Substitutions in a minibinder against ThiS

The target is the thiamine biosynthesis protein ThiS from Pseudomonadota.

Target sequence: MITLTLNGEELQLEDNTNIVQLLQKLNLENKRLAVEINQQIVSRSDFNHHILQNQDKVEIVQAIGGGCNNQKY

Starting binder sequence: LNKRLARRLAKELIGELRRLKREEKDPSIKEAIQEIINFVKKVERDLVEGKLSRREILEFVAYAYAKYDTPEAERVIIEAHSQLMKRIRIAEAN

In silico complex, binder last:
């Protein structure tokens, strides 16, 4: 068992859990997401082989759909 | 936070991004780089004003992923994020 922080809240996971498995538990698979672990973005192509570690600080943000909101950067 | 340093580091990153934009041949990637430039300018202002939200930076990444959904765009976005966060850490430490 590992304990990590997800968006500021503690979460327990089994050892050897990758990012894909985490997203499946959260019903976020197949969403357009940015995943940041310990202040570094993890490439989406790395999700299936990146193993989460004890005390990782994970932030997940989903893209907000655009048509109703004019959000420019 | 060292405001003069933060401004200098942000302007240096913007300059590098402008060079990358000029060298890029794919119009979609050029557009992605321009949006990153615009966002770095916002970060510079917010950082100096003490208003920077790190969540807003990640929200921009998610937005850009959705709009520029290719491996090439993803690589540019991730590298820009890495360089931006490095510069924020330097400005905060000095």
């Amino acid at each position: 068992m590992i304990t990590l922080t997800l968006n500021g809240e503690e979460l327990q996971l089994e050892d050897n859990t990758n990012i894909v498995q985490l997203l499946q538990k959260l019903n976020l698979e197949n969403k357009r997401l940015a995943v940041e672990i310990n202040q570094q973005i993890v490439s989406r192509s790395d999700f299936n082989h990146h193993i989460l570690q004890n005390q990782d600080k994970v932030e997940i943000v989903q893209a907000i759909g655009g048509g109703c909101n004019n959000q420019k950067y | 936070l060292n405001k003069r340093l933060a401004r200098r580091l942000a302007k240096e990153l913007i300059g590098e991004l402008r060079r990358l934009k000029r060298e890029e041949k794919d119009p979609s990637i050029k557009e992605a780089i321009q949006e990153i430039i615009n966002f770095v300018k916002k970060v510079e202002r917010d950082l100096v004003e003490g208003k920077l939200s790190r969540r807003e930076i990640l929200e921009f990444v998610a937005y850009a992923y959705a709009k520029y959904d290719t491996p090439e765009a993803e690589r540019v976005i991730i590298e820009a994020h890495s360089q931006l966060m490095k510069r924020i850490r330097i400005a905060e430490a000095n």

All structures and binding outcomes described here come from computational prediction, not from measurement.

The first round makes p.Glu74His in the binder's fourth helix, where the glutamate packs against target Arg44, forms a salt bridge with it and hydrogen-bonds to its backbone. The substitution is predicted to destabilize the complex, so the starting design remains the baseline, the best design so far. His74 finds no lasting partner, and binder Tyr65 and Asp69 also lose hold of Arg44. A shorter, mostly neutral histidine probably cannot replace a carboxylate beside this arginine.

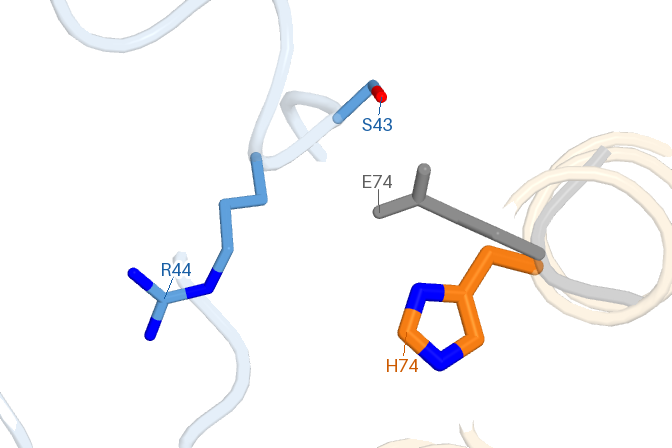
Close-up of p.Glu74His with target Ser43 and Arg44, showing the old side chain in gray, the new one in orange and target residues in blue. In every panel, a dashed line is a polar contact in that particular model; the discussion ignores those that don't recur across predictions.

Round two combines p.Arg54Asp/p.Ile78Phe. Arg54, in the third helix, only grazes target Gln39, while Ile78, in the fourth, rests on target Ile41 and Ser43. The variant is a poorer predicted binder. Asp54 makes no steady contact, Phe78 keeps Ile41 but gives up Ser43, and binder Asp69 loses its salt bridge to target Arg32. The ring may fit less well than isoleucine, though the charge reversal could equally be responsible.

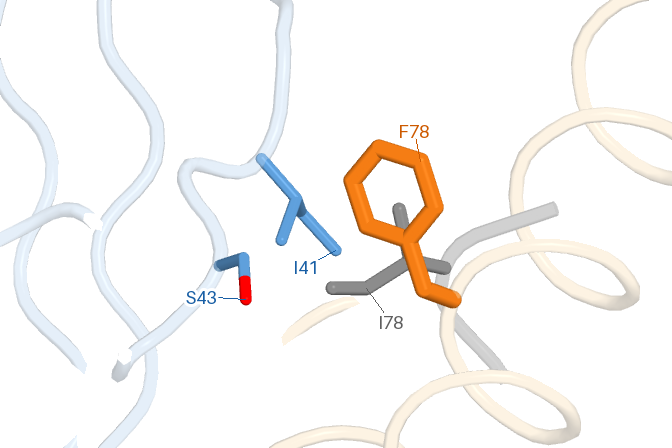
Close-up of p.Ile78Phe with target Ile41 and Ser43.

Next comes p.Arg55Asp/p.Ile78Lys, which changes the same isoleucine along with a third-helix arginine that forms a salt bridge to target Glu59. This pair is predicted to destabilize the complex severely. The model cannot place the binder reliably, so there are no new contacts to read. Either substitution could be costly: aspartate puts a negative charge near the target's glutamate, and lysine brings a charge to the nonpolar Ile41.

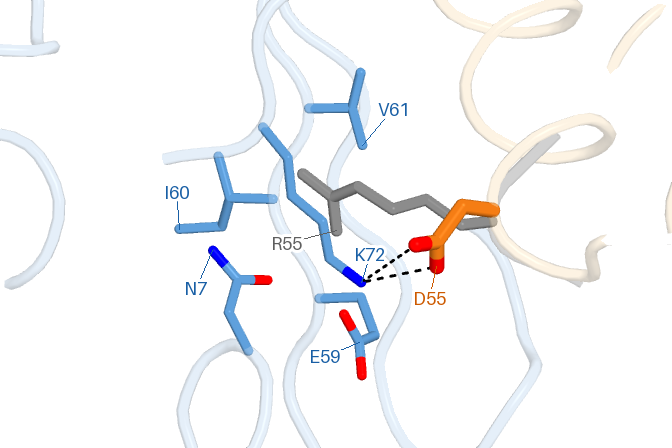
Close-up of p.Arg55Asp with target residues including Asn7, Glu59 and Val61.

In round four, p.Phe39Val/p.Ala62Thr replaces a second-helix phenylalanine lying against target Tyr73 and a third-helix alanine lying against target Val61 and Ala63. Predicted binding is essentially unchanged, and the baseline stays. Val39 no longer holds Tyr73, while Thr62 keeps the alanine's partners and adds target Leu33, Ala34 and Gln62. A gain may offset a loss, or neither may matter much.

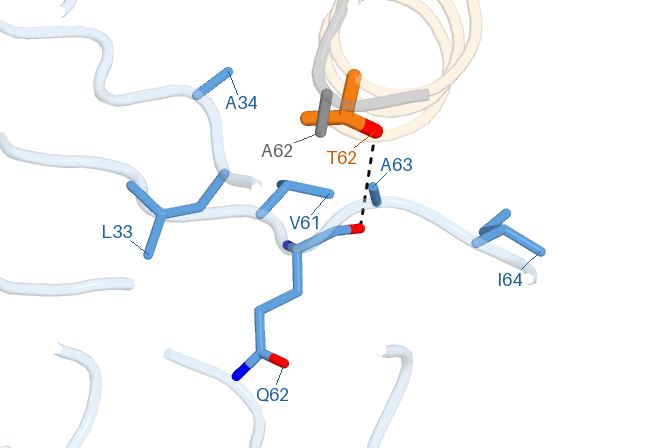
Close-up of p.Ala62Thr with target residues including Leu33, Ala34, Val61, Gln62 and Ala63.

Round five tests p.Leu58Val in the third helix. The leucine packs on Ala34, Glu36, Glu59 and Val61, all in the target's strands. The change is predicted to stabilize the complex, and it enters the baseline. Val58 itself touches less, retaining Glu36 and Val61, but binder Arg55 now hydrogen-bonds to target Asn7 and packs on target Val61, and binder His81 reaches target Gln40. A smaller side chain probably lets the helices settle more comfortably against the strands.

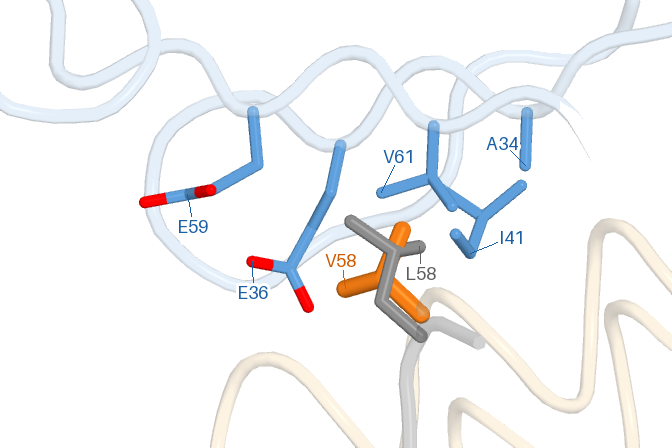
Close-up of p.Leu58Val with target Ala34, Glu36, Ile41, Glu59 and Val61.

The sixth round introduces p.Ser53Asn/p.Ala64Met, in a binder loop and the third helix respectively. Neither original residue has a steady contact with the target. The result is a better predicted binder, and both substitutions are carried forward. The new residues do not engage the target either, and binder Arg55 stops packing on target Val61. The contacts do not explain the gain, and neither substitution can be credited alone.

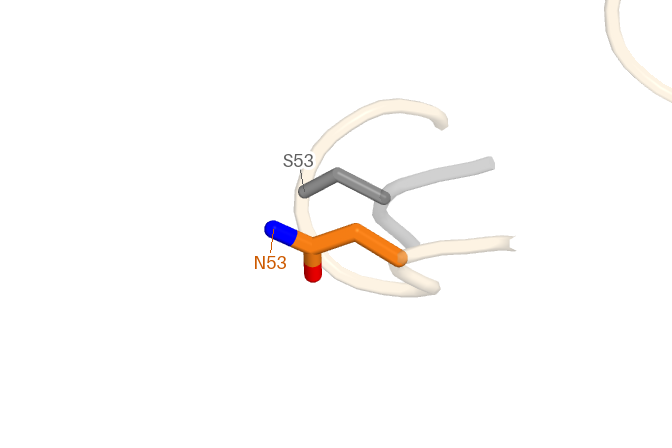
Close-up of p.Ser53Asn, with no target residue near enough to be drawn.

With p.Phe60Tyr, round seven adds a hydroxyl to a third-helix ring that leans on target Tyr73. The model predicts a less stable complex, and the substitution is dropped. Tyr60 still leans on Tyr73, so the contacts offer no explanation. Possibly the hydroxyl sits in surroundings that are too nonpolar for it.

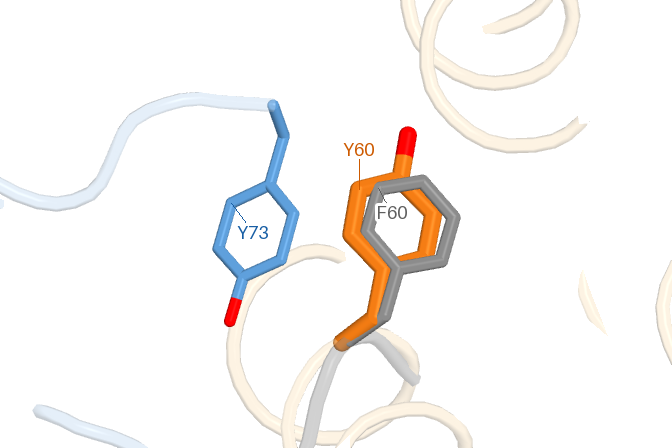
Close-up of p.Phe60Tyr with target Tyr73.

Round eight pairs p.Phe39Leu/p.Val61Phe. Binder Phe39 touches target Tyr73, and binder Val61, in the third helix, now sits against target Ala34 and Ile41. This variant is a far poorer predicted binder and is discarded. No dependable binding arrangement emerges. Since a variant with valine at position 39 was tolerated, suspicion falls on a bulky Phe61 crowding the interface, although this round does not isolate it.

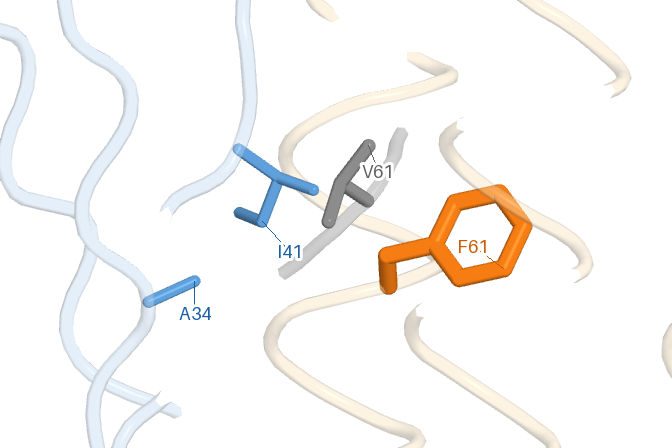
Close-up of p.Val61Phe with target Ala34 and Ile41.

The ninth round turns to the loop between the binder's third and fourth helices with p.Asp69Tyr. The aspartate lies against target Arg32 and forms a salt bridge with it. Replacing it is predicted to destabilize the complex, so it stays. Tyr69 packs on Arg32 and hydrogen-bonds to it, and binder Glu74 gains a hydrogen bond to target Ser43. These neutral interactions apparently do not make up for the lost charge pair.

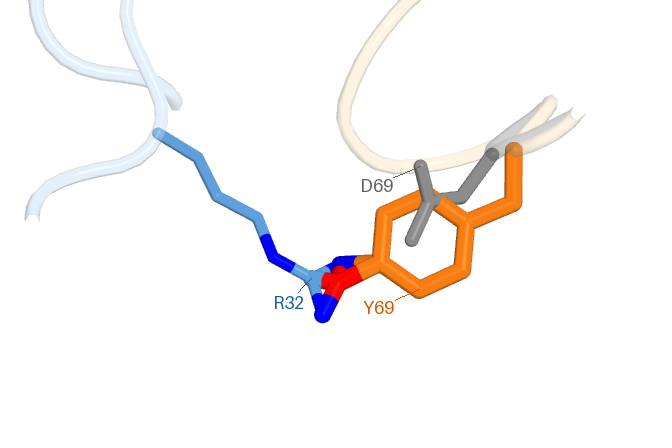
Close-up of p.Asp69Tyr with target Arg32.

Round ten makes p.Ala66Leu in the third helix, where the alanine just brushes target Arg32 and Ala63. Predicted stability hardly moves, and the baseline keeps alanine. Leu66 packs properly on Ala63, which suggests that there is room here for a larger side chain but little reward for filling it.

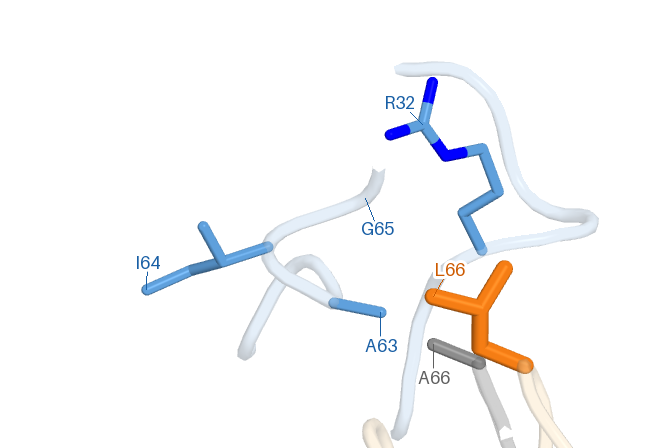
Close-up of p.Ala66Leu with target Arg32, Ala63, Ile64 and Gly65.

In round eleven, p.Tyr65Phe removes the hydroxyl from the neighboring ring, which rests on target Leu33 and Ala34. This substitution is predicted to stabilize the complex and joins the baseline. Phe65 packs on Ala34 and Ile41, and binder Glu74 now lies against target Ser43 and hydrogen-bonds to it. The plain ring probably suits this nonpolar patch because it has no polar group to bury. Binder Phe39, Phe60 and Tyr63 all let go of target Tyr73, so those contacts appear dispensable.

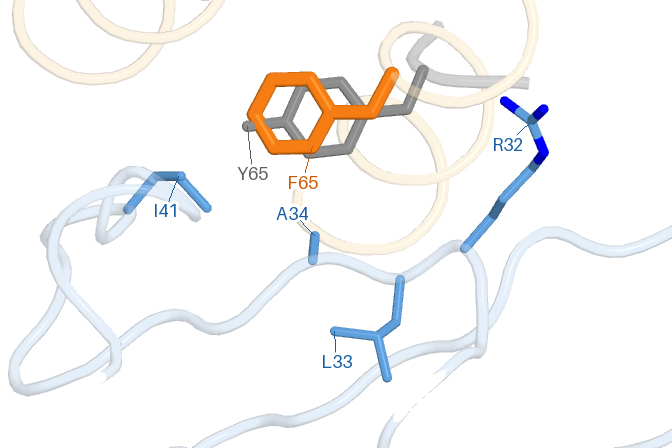
Close-up of p.Tyr65Phe with target Arg32, Leu33, Ala34 and Ile41.

Round twelve tries p.Ala66Leu/p.His81Leu. Ala66 now packs on target Arg32, while His81, in the fourth helix, hydrogen-bonds to target Glu36 and packs on Glu36, Gln40 and Ile41. Together the substitutions are predicted to destabilize the complex greatly. The binder shifts on the target: Leu66 touches Arg32 and Ala63, but Leu81 has no steady partner. Binder Phe65 leaves target Ile41 and binder Glu74 leaves Ser43, while the contacts with target Tyr73 return. Because Leu66 was harmless on the previous baseline, losing the histidine is the likelier cause.

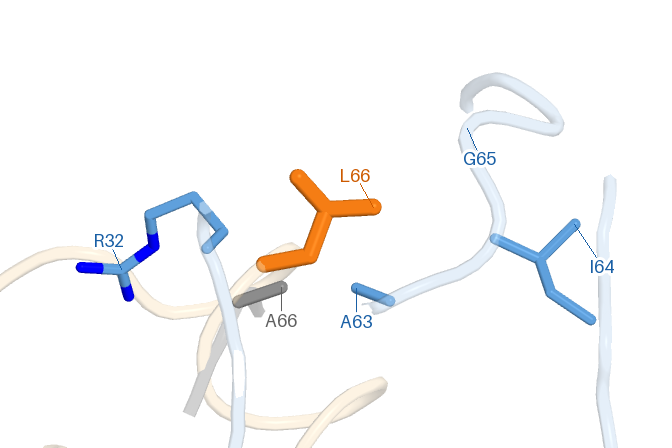
Close-up of p.Ala66Leu with target Arg32, Ala63, Ile64 and Gly65.

The thirteenth round applies p.Ala66Glu/p.Ser82Leu, changing the alanine beside target Arg32 and a fourth-helix serine that skims target Gln40. The model rates this a poorer binder, and neither substitution is kept. Glu66 packs on target Ala63 without forming a salt bridge to Arg32, which binder Asp69 now lies against, and Leu82 still only skims Gln40. An unpaired charge or an exposed leucine could account for the loss.

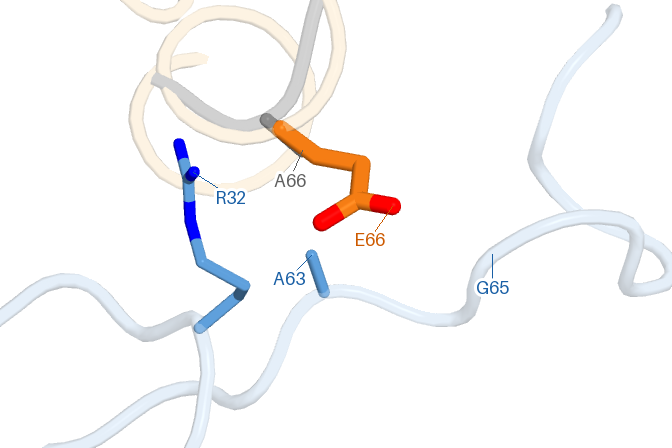
Close-up of p.Ala66Glu with target Arg32, Ala63 and Gly65.

Round fourteen makes p.Met85Arg further along the fourth helix, where the methionine rests on target Gln39. The variant is predicted to bind about as well as the baseline, which is left as it is. Arg85 keeps Gln39 and adds a salt bridge to target Glu36. The cost of ordering a flexible side chain and stripping water from the charges may cancel the benefit.

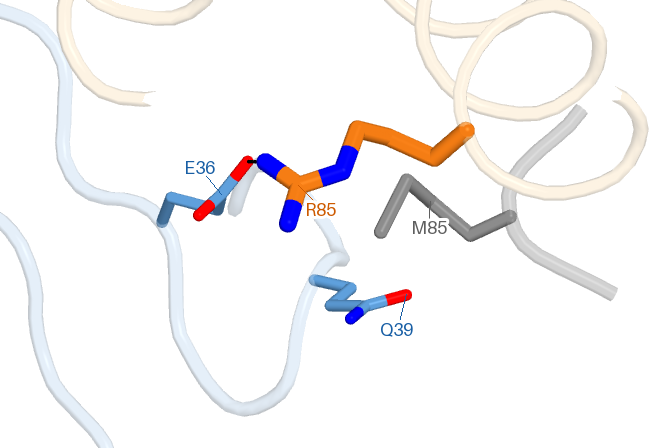
Close-up of p.Met85Arg with target Glu36 and Gln39.

Round fifteen revisits the third helix with p.Val58Phe. The valine currently packs on target Glu36, Glu59 and Val61. Predicted stability falls sharply, and valine is retained. Phe58 spreads further, adding target Ala34, Val35, Ile41 and Ile60, yet binder Arg55 loses its hydrogen bond to target Asn7, binder His81 loses its bond to Glu36, and binder Val61 leaves Ala34. The ring probably wedges the surfaces apart. That fits the whole series here, in which valine outperforms leucine and phenylalanine fares badly.

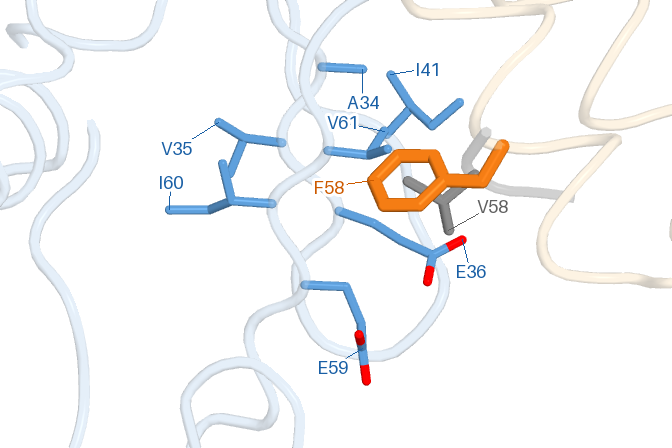
Close-up of p.Val58Phe with target residues including Ala34, Glu36, Ile41, Glu59 and Val61.

In round sixteen, p.His81Leu is made alone, replacing the residue that hydrogen-bonds to target Glu36 and also packs on Gln40 and Ile41. The outcome is a much poorer predicted binder, and histidine stays. Leu81 again makes no lasting contact, and again binder Phe65 and Glu74 lose target Ile41 and Ser43. Binder Met85 picks up Glu36 and Ile41, and binder Arg89 bonds to the backbone of target Gln39, evidently without compensating. This substitution is therefore enough to cause a large loss, probably because histidine supplies both a flat packing surface and a polar partner for Glu36.

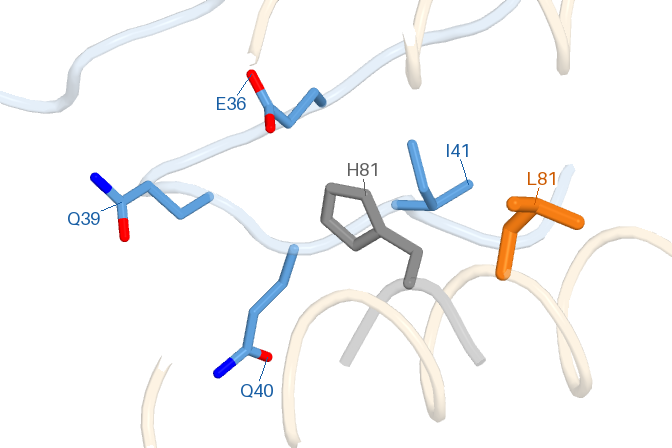
Close-up of p.His81Leu with target Glu36, Gln39, Gln40 and Ile41.

The best design overall is the baseline set in round eleven, carrying p.Ser53Asn/p.Leu58Val/p.Ala64Met/p.Tyr65Phe. It is a far better predicted binder than the starting design, and its interface is modelled with confidence.

Final binder sequence: LNKRLARRLAKELIGELRRLKREEKDPSIKEAIQEIINFVKKVERDLVEGKLNRREIVEFVAYMFAKYDTPEAERVIIEAHSQLMKRIRIAEAN

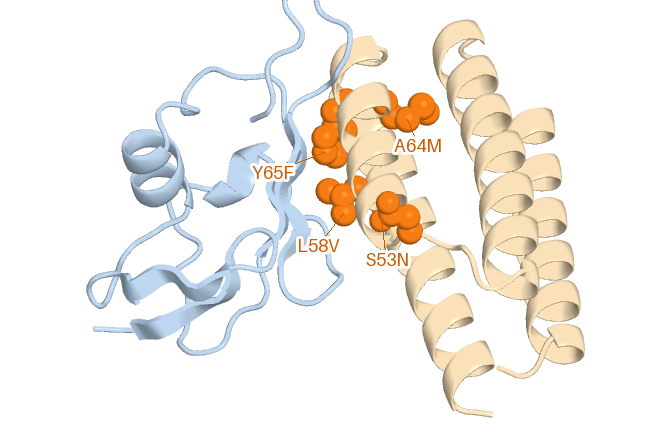
The whole final complex, with the target in pale blue, the binder in pale orange and side chains that differ from the start as orange spheres.

Against ThiS, the predictions favor an interface carried by the binder's third and fourth helices, with snug nonpolar side chains over target Ala34, Ile41 and Val61. On the binder, that means a compact valine at 58 and phenylalanine rather than tyrosine at 65. Val61 and Ile78 also look worth keeping, although they were only changed alongside other residues. Asn53 and Met64 help as a pair, for reasons the contacts do not reveal.

Around this core, the predictions favor matched polar partners: binder His81 for target Glu36, binder Glu74 for target Ser43 and Arg44, and probably binder Arg55 for target Asn7 and Glu59. Aspartate is preferred to tyrosine at binder position 69, although its salt bridge to target Arg32 does not persist in the final model. Leucine at 66 and arginine at 85 are tolerated without benefit, and contact with target Tyr73 seems unnecessary. The things to avoid are a bulky ring at 58 and probably at 61, a hydroxyl on the ring at 60, and giving up the polar side chains at 74 and 81.